# Mutating a minibinder against the immunity protein CdiI

The target is CdiI, an immunity protein from Gammaproteobacteria: MFGIFSKGEPVSMEGELVQPSSIVINDYEEELHLPLSYWDIKDYKNSWLKSLGEGLSNKTHSALAVSMYEPEKTNFIFTWVLYFEDEKVYVQNNVIFLEECHGFSPENINKFIESRTTHDGDGMKISEWHTDLNSVLDFYHSLNN

The starting binder is a helical protein of 63 residues: MRRRRREEREYSKEQAREIAERMRRYLEKLEREGDEEMLEEVRYQIPQLKHQGGFFKLIWELL

Predicted starting complex, target first:
């Protein structure tokens, strides 16, 4: 199974409206709170739909943003990145630092994702999960509804 | 209560520490340059990390 799912109604946390959600990667689940000050939940879902469509089509990767603020008023975009390798999909956390991204906009988020690696430059393991292509396709199709 | 975080032990603390260090360096840069407007914006964003689960909360704990 794979997806990002809303959990109840928006709530205020630290003075900011957020959408409680979870990411599910097979038997792994992690809590998320999506900030709603810039994007609403439909904006997040539209972004995921576009990102997944690109990565599935060109068999590379898809970045799913889970924290979006006005790009000129932030430097950090928190993402979950899917790497497509045949029937297997690898999933990693990634933080995009906008000061390093010339010409960034939400529509080109996948451009700023590097190829998959399993260890950083110091030889330390990068956190990674996996799921199957069919689970990701099910989630992708659910976003059209 | 059933735990659903069976893969949590595979989090790379080193990866999270590197990210936290990059974020901290950016904040220090903003302070050094006196960019109070961007500091104010980022200060509203960072506290949300403490309410995330898993990896993003680990980044908060290392900041």
């Amino acid at each position: 199974m794979f997806g990002i799912f809303s959990k109840g109604e928006p709530v205020s946390m630290e003075g900011e409206l957020v959408q409680p959600s979870s990411i599910v990667i097979n038997d792994y689940e992690e809590e998320l709170h999506l900030p709603l000050s810039y994007w609403d939940i439909k904006d997040y879902k539209n972004s995921w739909l576009k990102s997944l469509g690109e990565g599935l089509s060109n068999k590379t990767h898809s970045a799913l943003a889970v924290s979006m603020y006005e790009p000129e008023k932030t430097n950090f975009i928190f993402t979950w990145v899917l790497y497509f390798e045949d029937e297997k999909v690898y999933v990693q956390n990634n933080v995009i630092f906008l000061e390093e991204c010339h010409g960034f906009s939400p529509e080109n988020i996948n451009k700023f994702i590097e190829s998959r690696t399993t260890h950083d430059g110091d030889g330390m393991k990068i956190s990674e999960w996996h799921t199957d292509l069919n689970s990701v396709l099910d989630f992708y199709h659910s976003l059209n509804n | 209560m059933r735990r659903r975080r069976r893969e949590e032990r595979e989090y790379s603390k080193e990866q999270a520490r590197e990210i936290a260090e990059r974020m901290r360096r950016y904040l220090e840069k903003l302070e050094r340059e006196g960019d109070e407007e961007m500091l104010e914006e980022v200060r509203y964003q960072i506290p949300q990390l403490k309410h995330q689960g898993g990896f993003f909360k680990l980044i908060w704990e290392l900041l």

The site centres on target strands bearing Phe76, Phe78, Trp80, Val95 and Phe97. Around them lie acidic residues, including Glu14, Glu16, Glu100, Asp120 and Asp122, and a loop carrying Lys73, Thr74 and Asn75. All structures and outcomes here are computed predictions, not measurements.

Mutations are always in the binder. Each variant is built on and compared with the working design, the best one so far.

## Met38Arg and Leu49Glu

In helix 2, Met38 rests against target Lys73, and Leu49 against target Phe78. With both replaced, predicted affinity decreases. Arg38 only grazes the target loop, Glu49 finds no stable partner, and binder Lys50 loses its salt bridge to target Glu14. A carboxylate probably suits the aromatic surface poorly, though either mutation could contribute.

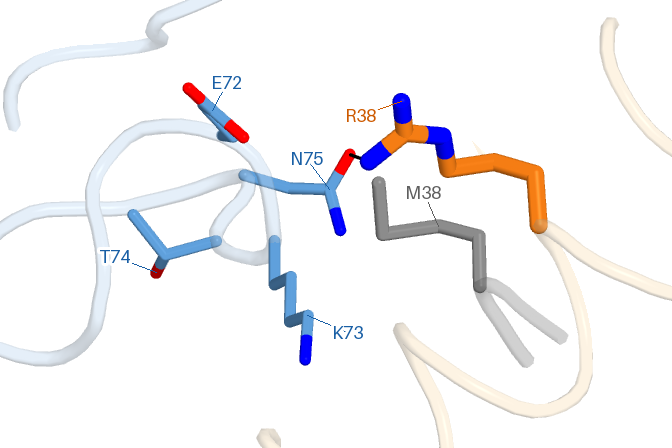
Met38Arg near target Glu72, Lys73, Thr74 and Asn75, with the old side chain gray, the new one orange and target residues blue. The close-ups each come from a single predicted structure, whose polar contacts are dashed; the description keeps to bonds found in a majority of the models.

## Arg4Lys and Glu8Lys

Early in helix 1, Arg4 forms a salt bridge with target Glu29, while Glu8 brushes target Tyr28. Predicted affinity is essentially unchanged, and the starting design stays. Neither lysine holds a contact, suggesting that this salt bridge matters little.

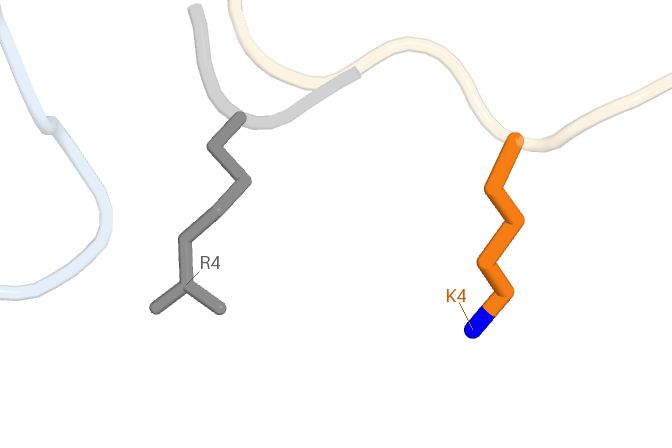
Arg4Lys, with the old binder superimposed on the new pose.

## Tyr11Asn, Met23Phe and His51Tyr

Tyr11 touches target Tyr28, Glu30 and Trp129; Met23 sits among the target's central phenylalanines; His51 meets target Met13, Glu14 and His33. The predicted effect is negative. The binder cannot be placed reliably, so contacts offer no explanation.

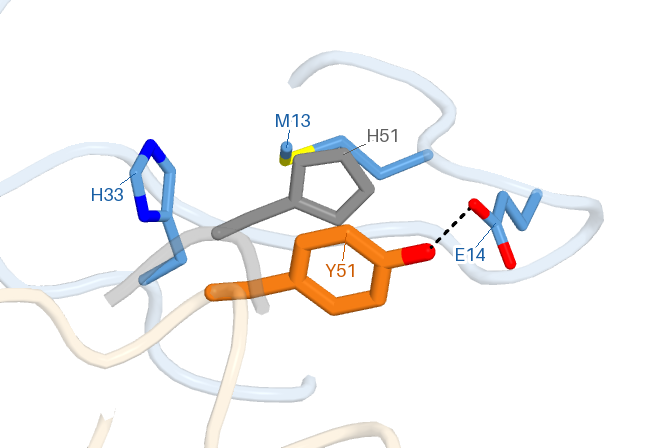
His51Tyr beside target Met13, Glu14 and His33.

## Ser12Met and Gln48Met

Ser12 hydrogen-bonds to target Lys125 and Ser127, and Gln48 to target Met13 and Glu16. Predicted affinity increases, and this becomes the working design. Met12 keeps the backbone bond to Ser127 and reaches target Trp129, while Met48 lies across target Met13, Glu14, Glu16 and Val18. Added nonpolar contact at either position may outweigh the lost hydrogen bonds.

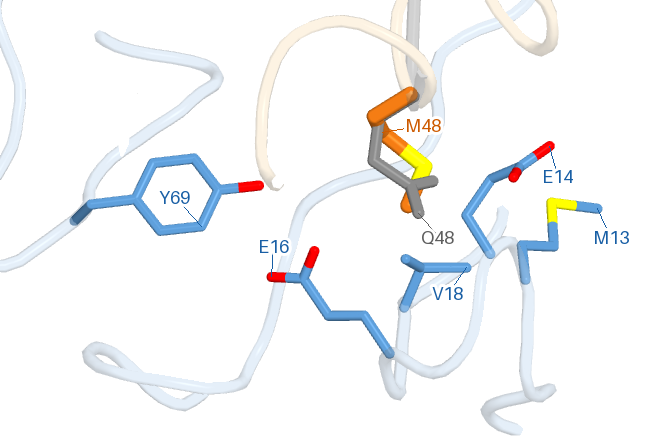
Gln48Met among target Met13, Glu14, Glu16, Val18 and Tyr69.

## Arg2Tyr, Met12Leu and Tyr26Ile

Arg2 has no lasting partner, Met12 touches target Ser127 and Trp129, and Tyr26 lies against target Asn75, Phe76 and Glu99. The combination is expected to hurt and is dropped. Tyr2 stays free, Leu12 misses Trp129, and Ile26 trades Glu99 for target Phe97. Leucine's shorter reach or isoleucine's beta branch within a helix might be responsible.

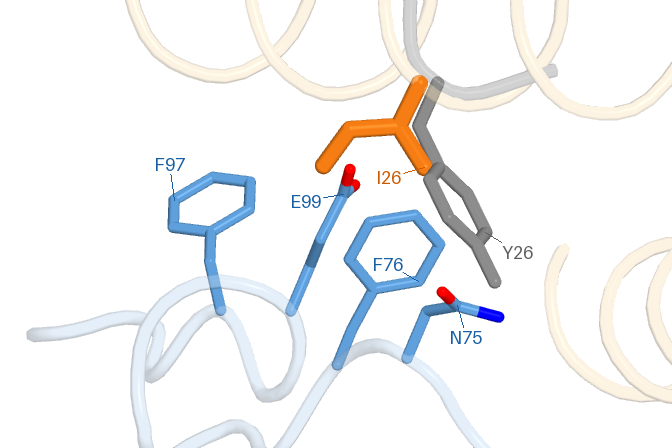
Tyr26Ile with target Asn75, Phe76, Phe97 and Glu99.

## Arg2Ile and Arg22Leu

Arg2 is unengaged, whereas Arg22, in helix 1, leans on target Phe97 and pairs with target Glu100. Predicted affinity is lower. Leu22 preserves the Phe97 contact but cannot form the salt bridge, the likely cause given that Ile2 also has no partner.

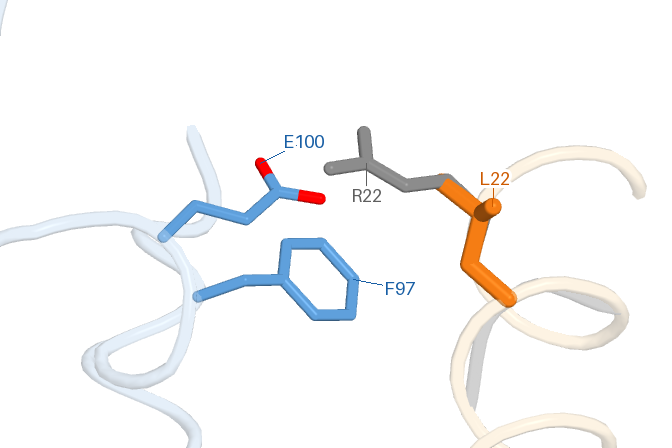
Arg22Leu beside target Phe97 and Glu100.

## Arg22Tyr, Met38Leu and Gln45Phe

Arg22 pairs with target Glu100, Met38 touches target Lys73, and Gln45 hydrogen-bonds to target Lys73 and Thr74. Predicted affinity decreases sharply, and no dependable pose emerges. Replacing polar anchors with bulky rings is a plausible cause, but the effects cannot be separated.

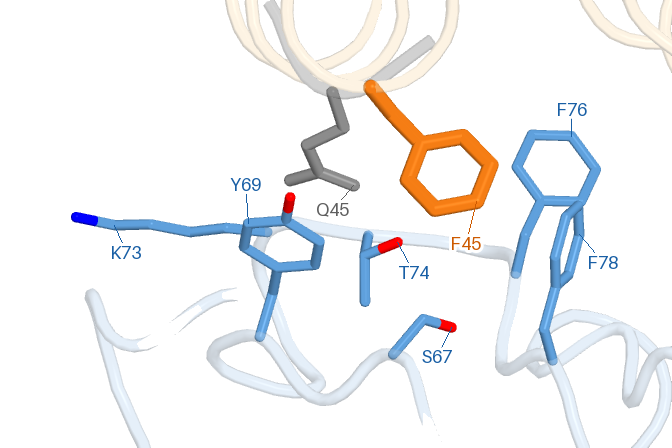
Gln45Phe amid target Tyr69, Lys73, Thr74, Phe76 and Phe78.

## Gln15Leu and Arg22Trp

Gln15 touches target Ile126 and bonds to the backbone of target Ser127; Arg22 spans target Phe97 and Glu100. The predicted effect is strongly negative. The binder's placement is uncertain, though losing both the hydrogen bond and the charge pair could explain the result.

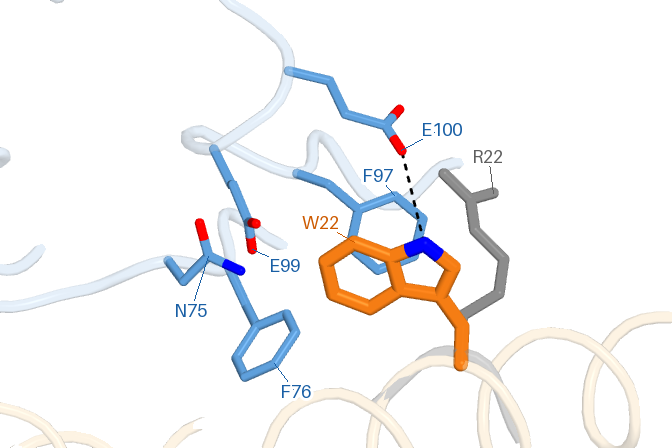
Arg22Trp near target Phe76, Phe97, Glu99 and Glu100.

## Met1Leu, Glu18Lys and Gln52Ala

Met1 is free, Glu18 faces the like charge of target Asp120, and Gln52 contacts target Leu32 and His33. Predicted affinity is higher, and all three mutations are carried forward. Lys18 forms salt bridges with target Asp120 and Asp122, Ala52 meets target Phe78, and Leu1 stays unengaged. Turning repulsion into attraction is the most persuasive explanation, although it is not tested alone.

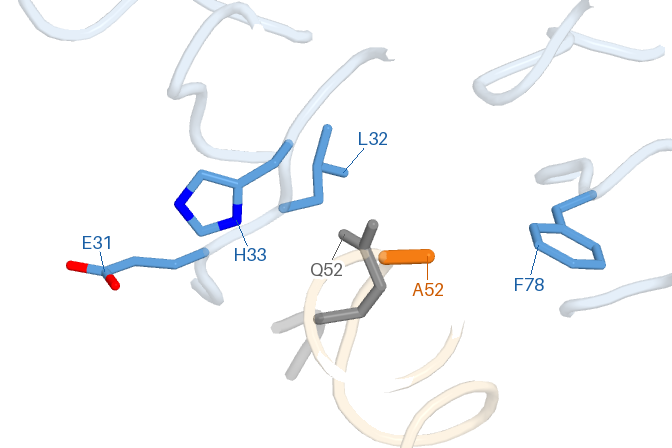
Gln52Ala with target Glu31, Leu32, His33 and Phe78.

## Met38Lys and Phe55Leu

Met38 rests on target Lys73, and Phe55, in helix 3, on target Asn93. The pair is expected to help and joins the working design. Lys38 bonds to the backbone of target Thr74 and, through its own backbone, to target Asn75. Leu55 stays against Asn93 and adds a backbone hydrogen bond to it. Better polar pairing at either location may account for the gain.

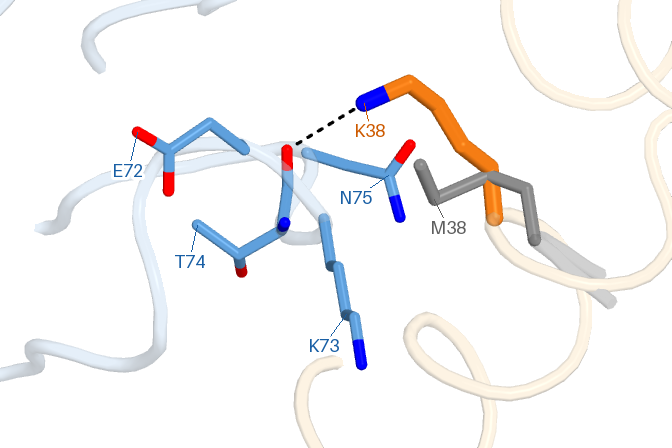
Met38Lys alongside target Glu72, Lys73, Thr74 and Asn75.

## Leu27Ala, Glu41Phe and His51Phe

Leu27 skims target Phe76, Glu41 touches target Lys73, and His51 hydrogen-bonds to target Glu14 while lying against Met13 and His33. The predicted effect is positive, and the mutations are kept. Phe41 covers target Tyr69, Lys73 and Thr74; Phe51 retains histidine's neighbours without the Glu14 bond; Ala27 has no stable contact. Broader coverage of the target loop is a likely contributor.

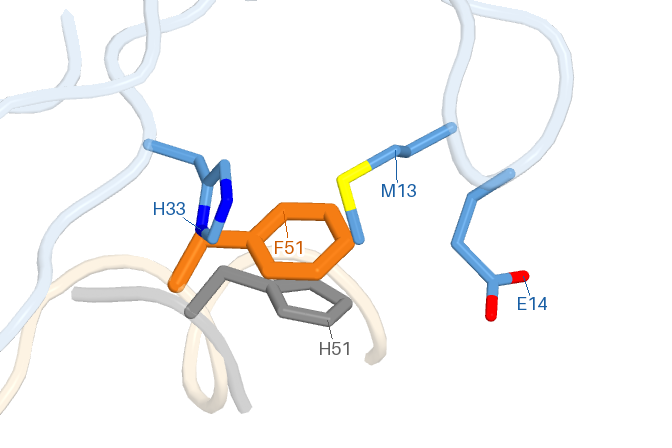
His51Phe beside target Met13, Glu14 and His33.

## Arg4Ala, Arg22Lys and Ala52Gln

Arg4 now has no regular partner, Arg22 still meets target Phe97 and Glu100, and Ala52 contacts target Phe78 and Trp80. The predicted effect is neutral, so the working design stands. Lys22 reproduces arginine's contacts, and Gln52 regains its bond to the backbone of target His33. Position 22 appears to accept either positively charged side chain.

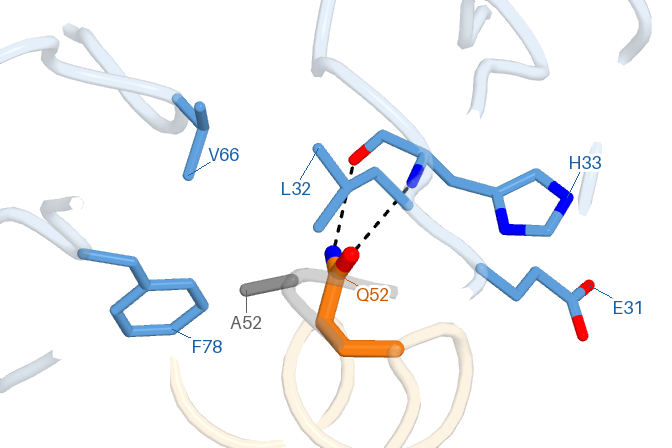
Ala52Gln among target Glu31, Leu32, His33, Val66 and Phe78.

## Tyr11Ile and Tyr26Leu

Tyr11 now lies against target Lys125, while Tyr26 bonds to target Asn75 and touches Phe76 and Glu99. Predicted affinity stays about level, and neither mutation is adopted. Ile11 contacts target Lys125 and Ser127, and Leu26 keeps only Phe76. Neither tyrosine seems essential, unless a gain at one position masks a loss at the other.

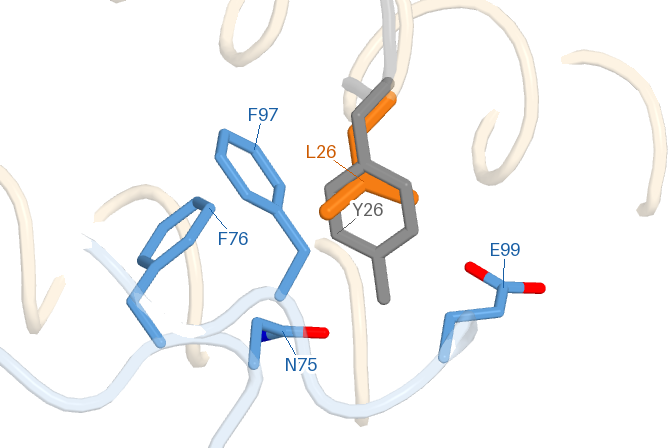
Tyr26Leu with target Asn75, Phe76, Phe97 and Glu99.

## Gln45Val and Phe56Asn

Gln45 now hydrogen-bonds to target Thr74, Asn75 and the Phe76 backbone. Phe56, in helix 3, covers target Phe78, Thr79 and Asn93 through Val95. Predicted affinity is far lower. Val45 touches only target Tyr69, Asn56 only Phe78, and binder Lys38 loses its bonds to the target loop's backbone. Both the broken polar network and the lost aromatic packing could contribute.

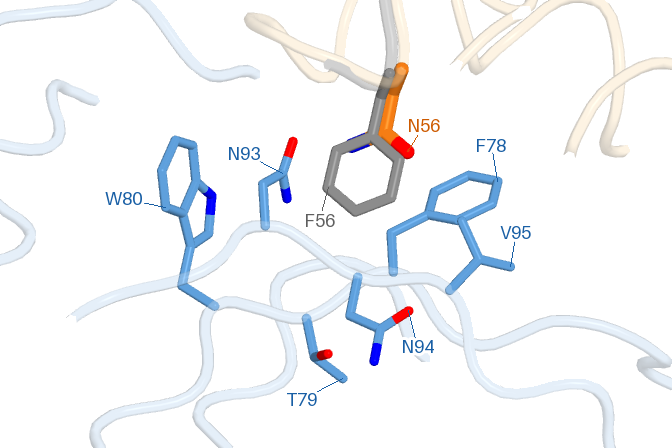
Phe56Asn against target Phe78, Thr79, Trp80, Asn93, Asn94 and Val95.

## Tyr26Phe and Tyr44Phe

Tyr26 hydrogen-bonds to target Asn75, and Tyr44, in helix 2, bonds to target Glu16 beside Tyr69. Removing both hydroxyls is expected to hurt badly. The rings keep their neighbours but lose those bonds. Since the Leu26 variant tolerates losing the Asn75 bond, suspicion falls on position 44, though it is never changed alone.

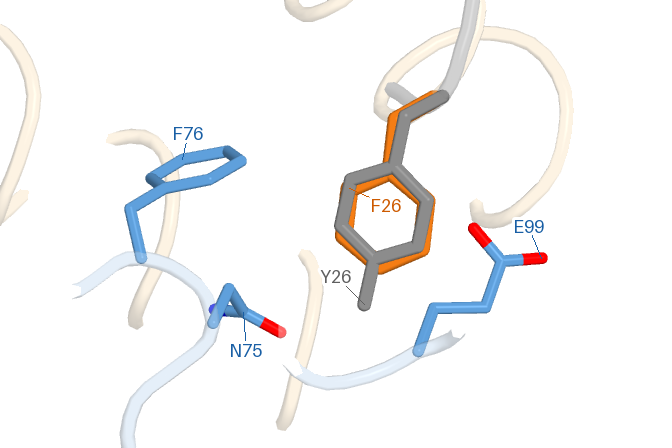
Tyr26Phe near target Asn75, Phe76 and Glu99.

## Tyr11Ile, Leu49Ile and Ala52Gln

Tyr11 touches target Lys125, while Leu49 and Ala52 share target Phe78. Predicted affinity decreases, and the variant is set aside. Ile11 adds target Ile126, Ile49 still meets Phe78, and Gln52 shifts to target His33. Ile11 and Gln52 each appear in neutral variants, so branching at position 49 is the likeliest cost, although its contacts do not show why.

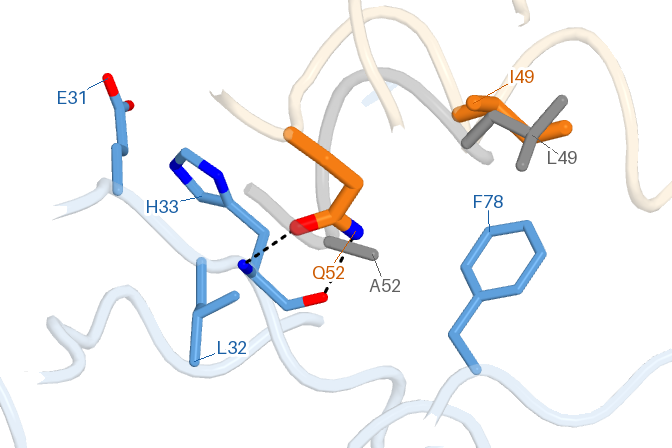
Ala52Gln and Leu49Ile near target Glu31, Leu32, His33 and Phe78, with the old binder superimposed on the new pose.

## The final design and what CdiI wants

The best design combines Met1Leu, Ser12Met, Glu18Lys, Leu27Ala, Met38Lys, Glu41Phe, Gln48Met, His51Phe, Gln52Ala and Phe55Leu. Its predicted affinity is far higher than the starting design's, and its interface is modelled with confidence.

Its sequence is: LRRRRREEREYMKEQARKIAERMRRYAEKLEREGDEEKLEFVRYQIPMLKFAGGLFKLIWELL

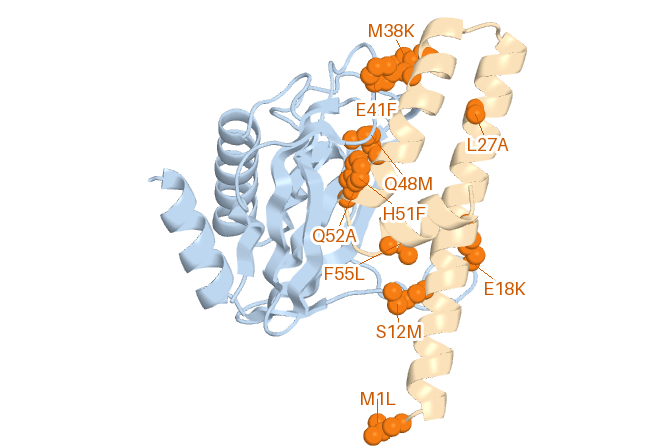
The final complex, with the target pale blue, the binder pale orange and side chains that differ from the start as orange spheres.

The predictions favor a nonpolar centre, with binder Met23, Leu49 and Phe56 covering the target's aromatic strands. Beside it they favor positive charge, at binder position 18 for target Asp120 and Asp122, and at 22 for target Glu100. The target loop around Thr74 appears to suit hydrogen bonds from binder Lys38 and Gln45, with a ring at 41. Binder Gln15 and the Tyr44 hydroxyl look worth preserving, and nonpolar side chains at 12, 48 and 51 accompany predicted gains.

The predictions disfavor variants with uncharged replacements at binder position 22, hydrophobic ones at 15 or 45, an acidic or beta-branched residue at 49, or a small polar one at 56. Because the mutations come in groups, each preference is an inference. Overall, the favored binder covers the hydrophobic centre while keeping charged and hydrogen-bonding partners for its rim.